The target is the lysozyme inhibitor LprI-like N-terminal domain-containing protein from Heyndrickxia.

Target sequence: MKKGLLLIAASIIFAGCSNGIYDKAMKKAQEALESGEFEKAAASYALALDEKPEDKNIKELYENTEALIQVKQAIKQDEWDKAFEKANQIRDKKSLSGYLKTELDKYAKLAEENKKANANQKVIKQNNESQNLNQEKSDSKNKTISHSNAGQRNEFLAKLDSIENGMSDLDGLYKNESTVEMKQAEHERYERWDHALNDVYNQLKMTLPSDEMEKLKHKQRQWIIYRDETALQESSKYKGGTHEQVEYLSVAARVTKERCYELVKIYMQ

Starting nanobody, numbered sequentially along the chain: QLQLVESGGGLVQAGGSMRLSCAASRNYLTILMGWHRQAPGKQRELVAKIAFFLELYADSVKGRFTISRDNTKNTVYLQMNSLKVEDTAVYYCAAFRVPRGSKYWGQGTQVTVSS

The predicted pose of the binder on its target:
């Protein structure tokens, strides 16, 4: 008897197909993972999750990617304990893609090393305070020149110049004057300078005296506000136009580049 | 609770342009925002959506409509160019709070394209 075919056909008709947008979003997510663009991967997973909000697999992909971004942000904010703890919470998940796991392991190692460096610096400071009660006229505290920024400035200026010169690989994205391609180019410029700023800041964290580093932490938090407000203000002249987001990213990238050079010139020797 | 307020609808002649705005009451970096529309007698359909810098469009509007987001004003825009009579619909702003799946809708704004 062939009556089972009717039931299958009826289910197919009423289920419908709405996955054109879902498939586009999942493809974008995979491309973003392969290029190490984890914020873009998370946004792509969010687009897919909106199409299938009850899909636990996509929800977990999104959450794992967001967790990596949170670890990355904690590292950027020098919250090493938070970064290490968060990274370890998610390292054992079976659903973790190889791209996410690789970056997560890198960030967990970085956080652990800086956590240990902070702990060692605290112990050294306490020991020096104890011994300096008896030898406080000695010269041990004034050795910052020998431990710090000698030779770094030229090395980092050369690295920043190389990043600037390397931006020419993005020139092709401007040829068609497409706002989609221009946003992609400006986003990549911003990400490269943001990464460079992180490298400069991490170097300074290892070499500056702790009191000077605390002042820099405060200045850097104020600078983040300045960057975002400047990008908003300068992009507002394109209010409501297709170039508003392009200009925002362009300004954010420029301001971040300027901060990289400023920190190197002020704090490195 | 997230609230969405649309503005910018109205009457426009075929071939014309119109901009819709949707202001959100909260700034969440992970909020996906977008536009849907519902013509009389039809099901609500996606027009465009945006997450971070990624834009997705329905095929029927691709090349004519542009979605954009002002990160500092919690506002998403829909620029509609080369409007056609079949674009006549109530346009709804939507936001999706990832990952918990809460979806929020505005009250809608009427767009009427006359021949």
């Amino acid at each position: 008897m062939k009556k089972g075919l009717l039931l299958i056909a009826a289910s197919i008709i009423f289920a419908g197909c709405s996955n054109g947008i879902y498939d586009k979003a999942m493809k974008k997510a995979q491309e973003a993972l392969e290029s190490g663009e984890f914020e873009k991967a998370a946004a792509s997973y969010a687009l897919a999750l909106d199409e299938k909000p009850e899909d636990k697999n996509i929800k977990e992909l999104y959450e794992n990617t967001e967790a990596l971004i949170q670890v990355k942000q904690a590292i950027k904010q020098d919250e090493w304990d938070k970064a290490f703890e968060k990274a370890n919470q998610i390292r054992d998940k079976k659903s973790l893609s190889g791209y996410l796991k690789t970056e997560l392991d890198k960030y967990a190692k970085l956080a652990e090393e800086n956590k240990k460096a902070n702990a060692n610096q605290k112990v050294i400071k306490q020991n020096n305070e104890s011994q300096n009660l008896n030898q406080e006229k000695s010269d041990s505290k004034n050795k910052t020149i020998s431990h710090s920024n000698a030779g770094q400035r030229n090395e980092f200026l050369a690295k920043l110049d190389s990043i600037e010169n390397g931006m020419s690989d993005l020139d092709g994205l401007y040829k068609n004057e497409s706002t989609v391609e221009m946003k992609q180019a400006e986003h990549e410029r911003y990400e490269r300078w943001d990464h460079a700023l992180n490298d400069v800041y991490n170097q300074l964290k290892m070499t500056l005296p702790s009191d000077e580093m605390e002042k820099l932490k405060h200045k850097q938090r104020q600078w983040i506000i300045y960057r975002d407000e400047t990008a908003l203000q300068e992009s507002s002249k394109y209010k409501g136009g297709t170039h508003e987001q392009v200009e925002y990213l362009s300004v954010a990238a420029r301001v971040t580049k300027e901060r990289c050079y400023e920190l190197v010139k002020i704090y490195m020797q | 609770q997230l609230q969405l307020v649309e503005s910018g609808g109205g009457l426009v002649q075929a071939g014309g342009s119109m901009r819709l705005s949707c202001a959100a009451s909260r700034n969440y970096l992970t909020i996906l925002m977008g536009w849907h529309r519902q013509a009389p007698g039809k099901q609500r359909e996606l027009v465009a959506k945006i997450a971070f810098f990624l834009e997705l469009y329905a095929d029927s509007v691709k090349g004519r409509f542009t979605i954009s987001r002002d990160n500092t004003k919690n506002t998403v825009y829909l620029q509609m160019n080369s409007l056609k009579v079949e674009d006549t619909a109530v346009y709804y702003c939507a936001a999706f709070r990832v990952p918990r799946g809460s979806k929020y809708w505005g009250q809608g704004t009427q767009v009427t394209v006359s021949s």

All structures and effects on binding described here were computed, not measured, and reflect how a structure prediction model judged the interface.

The first mutant, L54F+F96R+V98I, was predicted to bind worse than the starting nanobody, which remained the reference. In the original complex, L54 in CDR2 lay against target residues K40, A43, S44 and L47. In CDR3, F96 covered target L49, D50 and P53, while V98 met target A46 and Y62. The mutant could not be placed reliably, and the loss could not be assigned to any one mutation.

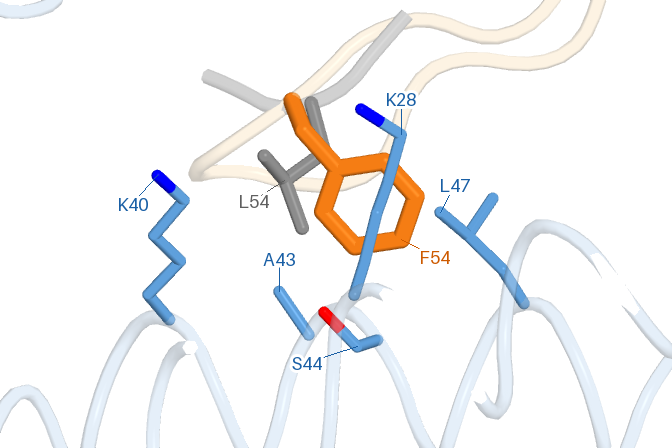
L54F overlaid on the reference pose near target K40, A43, S44 and L47, with the old side chain in gray, the new one in orange and target residues in blue. The close-ups each come from a single predicted structure, whose polar contacts are dashed; a bond that most other predictions lack is treated as absent in the text.

A51S, in CDR2, was predicted to be strongly deleterious. The alanine methyl group had rested on target A43 and L47, and no dependable binding mode emerged with serine. A hydroxyl is costly to bury without a hydrogen-bonding partner, which may explain why so small a change suited this nonpolar patch so poorly.

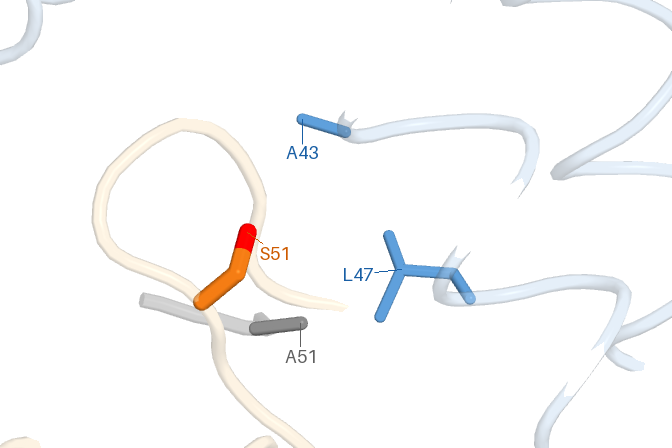
A51S beside target A43 and L47.

With L54F alone, predicted binding was much weaker. Leucine had fitted against the target helix bearing K40, A43, S44 and L47, where a larger, rigid ring was probably harder to accommodate, although the mutant's own contacts were uncertain. The penalty exceeded that of the triple mutant containing it, a difference the contacts did not explain.

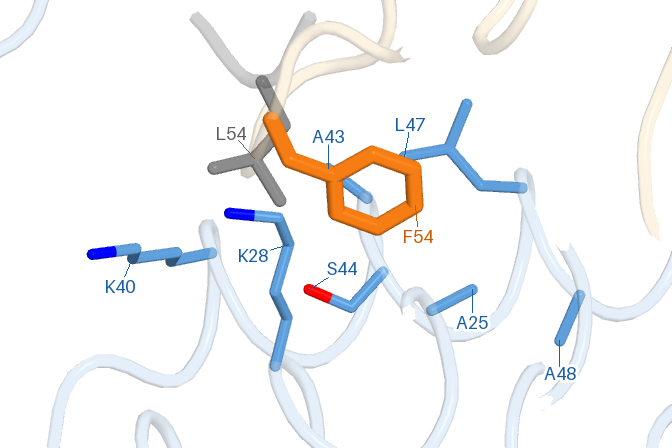
L54F on the reference pose, among target K28, K40, A43, S44 and L47.

The CDR3 mutant V98E was predicted to bind far worse. Valine had made hydrophobic contact with target A46 and Y62, whereas the glutamate variant had no well-defined position on the target. The likely cost was that of stripping water from a carboxylate at a site with no matching positive charge.

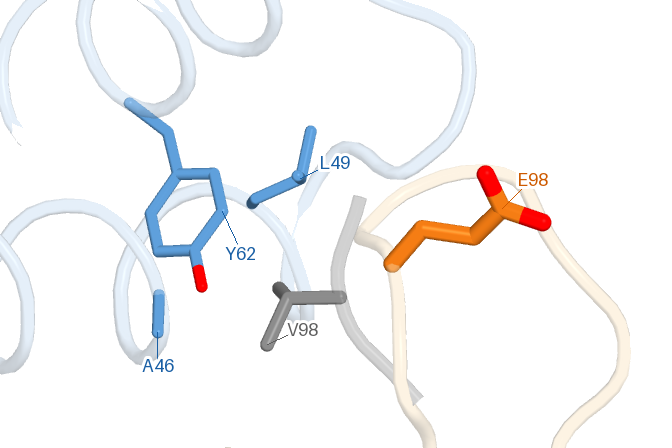
V98E on the reference pose, facing target A46, L49 and Y62.

I50D+L54D+V98I made predicted binding much weaker. Binder I50, in CDR2, had only grazed target L47 and Q245, while L54 and V98 had both supplied nonpolar packing. No trustworthy complex was obtained. Two new carboxylates may have disturbed CDR2 or its hydrophobic contact with the target, but their effects were inseparable from that of V98I.

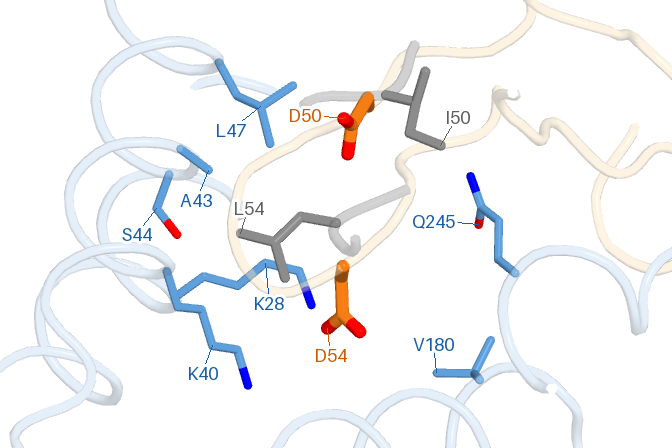
L54D and I50D on the reference pose, with target K40, A43, S44, L47 and Q245.

L56Y was predicted to be deleterious. This CDR2 leucine had bridged two target helices, touching A25 and K28 on one and L47 on the other. The tyrosine variant could not be positioned with confidence, but its longer, flat side chain plausibly matched that junction less well than a branched aliphatic one.

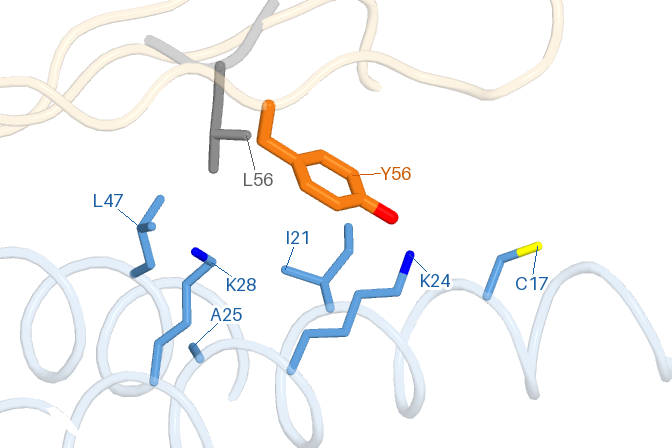
L56Y near target I21, K24, A25, K28 and L47.

F52L, also in CDR2, was predicted to be neutral and was not retained. Phenylalanine had made only glancing contact with target A43, and leucine settled against it more fully. The closer contact brought no evident advantage, suggesting that either hydrophobic side chain could serve here.

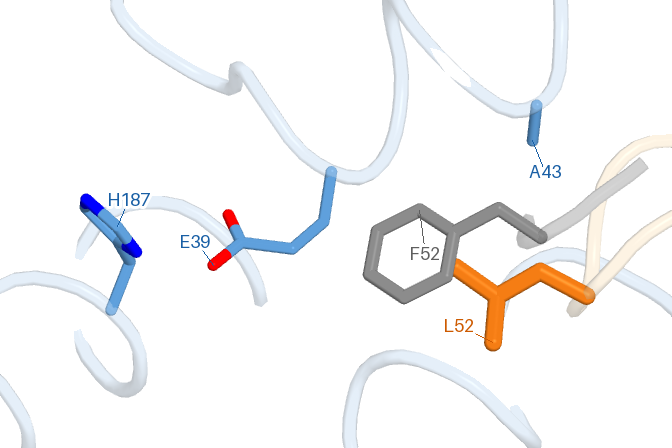
F52L with target E39, A43 and H187.

For F96D, predicted binding was far weaker. The mutation removed the CDR3 ring that had lain across target L49, D50 and P53, and left the binding mode unresolved. Lost packing may have contributed, as may repulsion between the new aspartate and target D50.

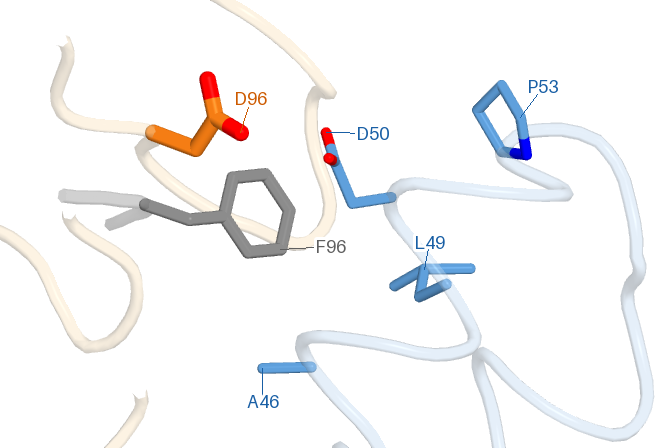
F96D beside target A46, L49, D50 and P53.

T30I+L56N+F96L was predicted to bind worse. T30, in CDR1, had scarcely reached target Y62, whereas binder L56 and F96 had each been well seated on the target. Placing a polar asparagine against target A25 and L47 was one possible liability, but with three mutations and no reliable complex, the cause stayed open.

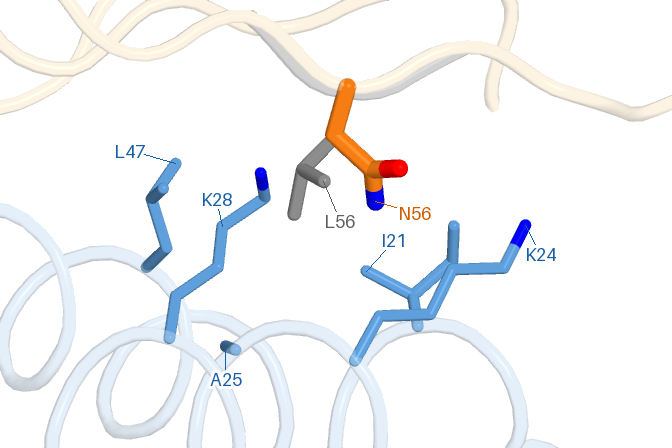
L56N on the reference pose, near target A25, K28 and L47.

L32V, in CDR1, was predicted to bind far better and became the reference. Leucine had contacted target L47 and D50; the shorter valine sat against A46 and D50, and the nanobody shifted on the target. Binder K49 gained packing against target E51, as did binder L54 against target K28. Trimming this side chain apparently let the surrounding surfaces fit together better, so the benefit may have arisen largely beyond the mutated residue itself.

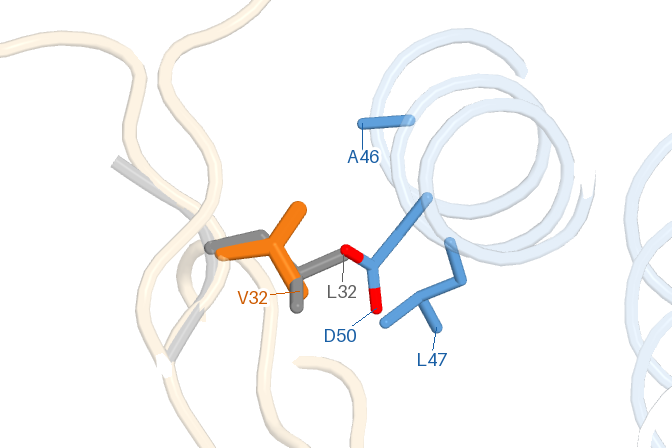
L32V with target A46, L47 and D50, the previous binder overlaid on the new pose.

On the V32 background, L54F was predicted to be deleterious. The nanobody moved, and phenylalanine kept contact with target K40 and A43 while giving up the leucine's contacts with K28, S44 and L47. This supported the earlier inference that shape mattered at position 54, since the bigger hydrophobic group reached less of the patch.

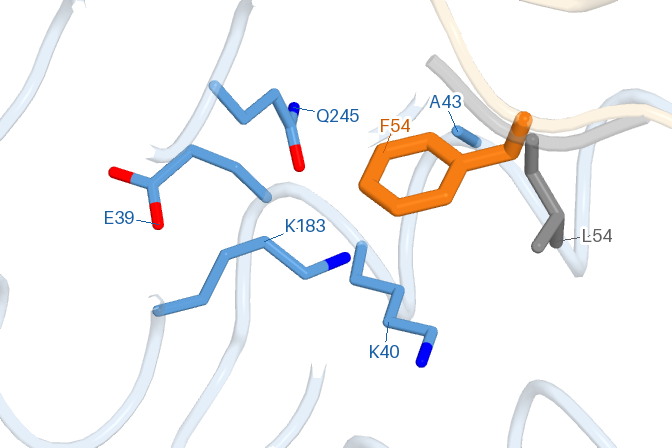
L54F near target E39, K40 and A43, with the reference overlaid on the mutant pose.

Predicted binding was weaker for F52I+L56I+P99S. In a shifted complex, I52 still touched target A43, while I56 kept target L47 but exchanged A25 and K28 for I21. In CDR3, the packing of P99 on target Y62 gave way to a backbone hydrogen bond from S99 to target K59, and binder V32 gained contact with target L47. The new interactions seemingly did not repay the lost packing, though no single mutation could be blamed.

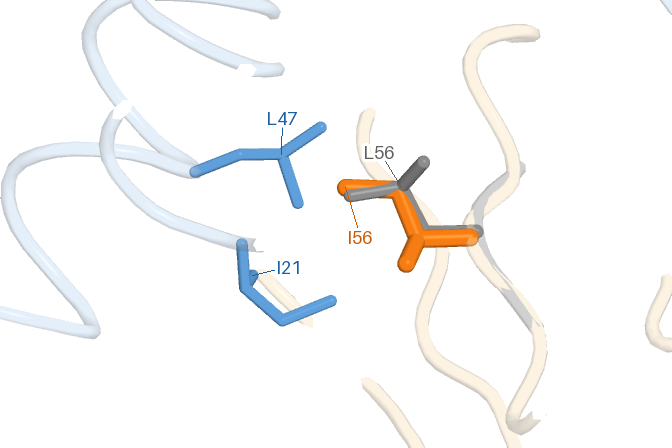
L56I beside target I21 and L47, with the reference overlaid on the mutant pose.

K103A, in CDR3, was predicted to be strongly deleterious. Lysine had formed a salt bridge with target D50, whereas alanine made no persistent contact. The nanobody also shifted, separating its L54 from target K28. Positive charge from CDR3 near D50 thus appeared to help hold the binder in position.

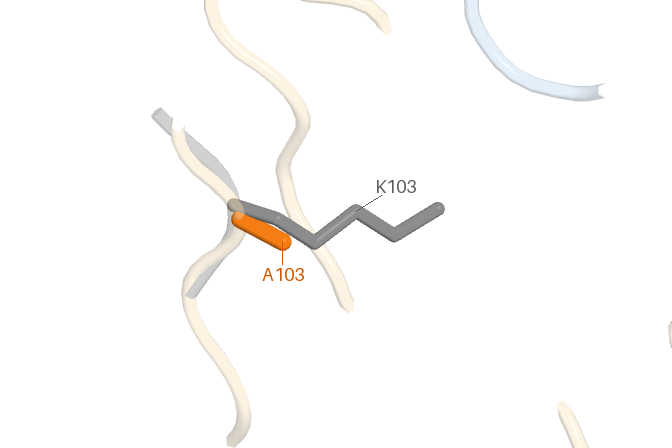
K103A with the reference overlaid on the mutant pose and no target residue near enough to be drawn.

K103R left predicted binding about the same, and the reference kept its lysine. Arginine preserved the salt bridge to target D50 and added a hydrogen bond to that residue's backbone, while a change in pose brought binder P99 against target K59. Taken with the alanine result, this suggested that the charge mattered more than the group carrying it.

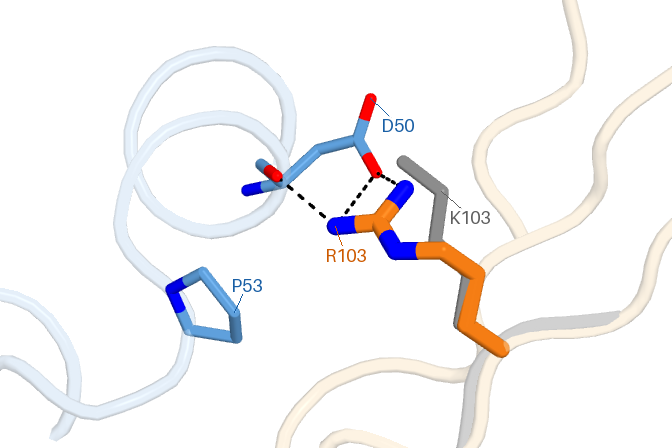
K103R near target D50 and P53, with the reference overlaid on the mutant pose.

K49R+I50F+F96V was predicted to bind far worse. K49, in CDR2, had formed salt bridges with target D50 and E51, packed against L47 and E51, and donated a hydrogen bond to the L47 backbone. Binder I50 had been marginal to the interface, and F96 had covered target L49, D50 and P53. The mutant gave no credible binding geometry. Arginine may have failed to reproduce the lysine's close fit, but either accompanying mutation could also have been responsible.

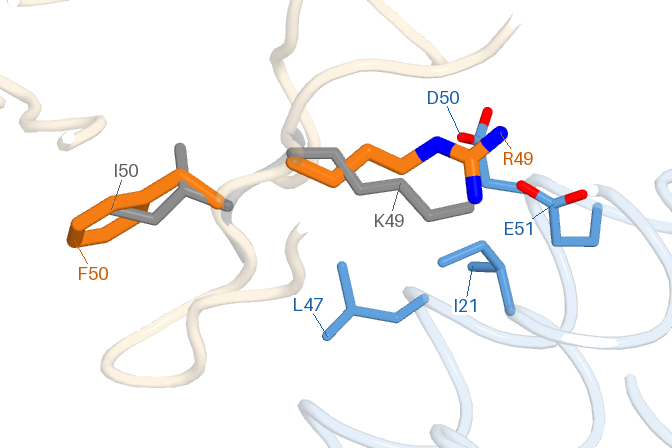
K49R and I50F on the reference pose, with target I21, L47, D50 and E51.

With V32Y, predicted binding was much weaker. Valine had nestled against target A46 and D50, and the tyrosine variant could not be placed reliably. The order at this CDR1 position, valine ahead of both leucine and tyrosine, pointed to limited room against the target helix.

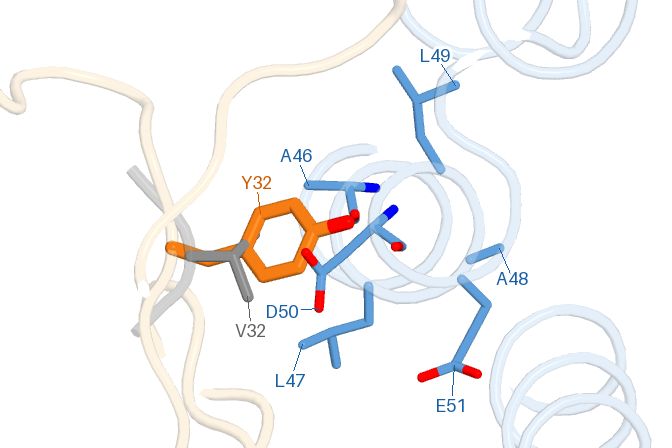
V32Y on the reference pose, against target A46, L47, L49 and D50.

F96R+P99L+G101T, all in CDR3, was predicted to be beneficial and became the reference. R96 kept the phenylalanine's contact with target P53 and engaged D50 through a salt bridge and a hydrogen bond to its backbone. L99 reached target K59, Y62 and E63, where proline had met only Y62, and T101 lay against target P53 and E54, where glycine had merely brushed P53. As the pose adjusted, binder A51 lost target A43, and binder K103 lost its salt bridge to D50. R96 may have taken over that electrostatic role, although none of the three mutations was tested alone.

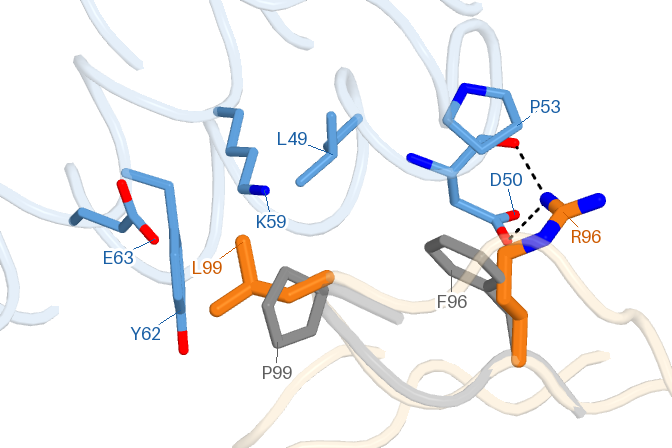
P99L and F96R with target D50, P53, K59, Y62 and E63, the previous binder overlaid on the new pose.

The best design overall was therefore L32V+F96R+P99L+G101T. It was predicted to bind far better than the starting nanobody, with moderate confidence in the modelled interface.

Final sequence: QLQLVESGGGLVQAGGSMRLSCAASRNYLTIVMGWHRQAPGKQRELVAKIAFFLELYADSVKGRFTISRDNTKNTVYLQMNSLKVEDTAVYYCAARRVLRTSKYWGQGTQVTVSS

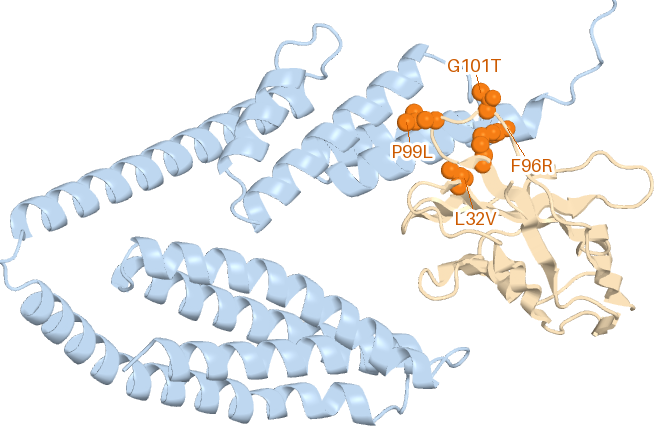
The final complex, with the target in pale blue, the binder in pale orange and side chains that differ from the start as orange spheres.

The predictions favored a binder that laid compact nonpolar side chains along the target helix carrying A43, A46 and L47 and met the adjoining D50 and E51 with positive charge. On the binder, that meant valine at 32, the only gain traced to a single mutation, together with alanine at 51, leucines at 54 and 56, and valine at 98. Position 52 accepted phenylalanine or leucine. The charge came from K49 and from a basic CDR3 residue within reach of target D50, either lysine or arginine at 103 or, in the best design, arginine at 96. Binder R96, L99 and T101 were supported only as a set, the latter two extending the packing toward target E54, K59 and E63. The predictions disfavored aromatic bulk at binder positions 32, 54 and 56, a hydroxyl at 51, carboxylates at 96 and 98, and removal of a positive partner for target D50 without a replacement.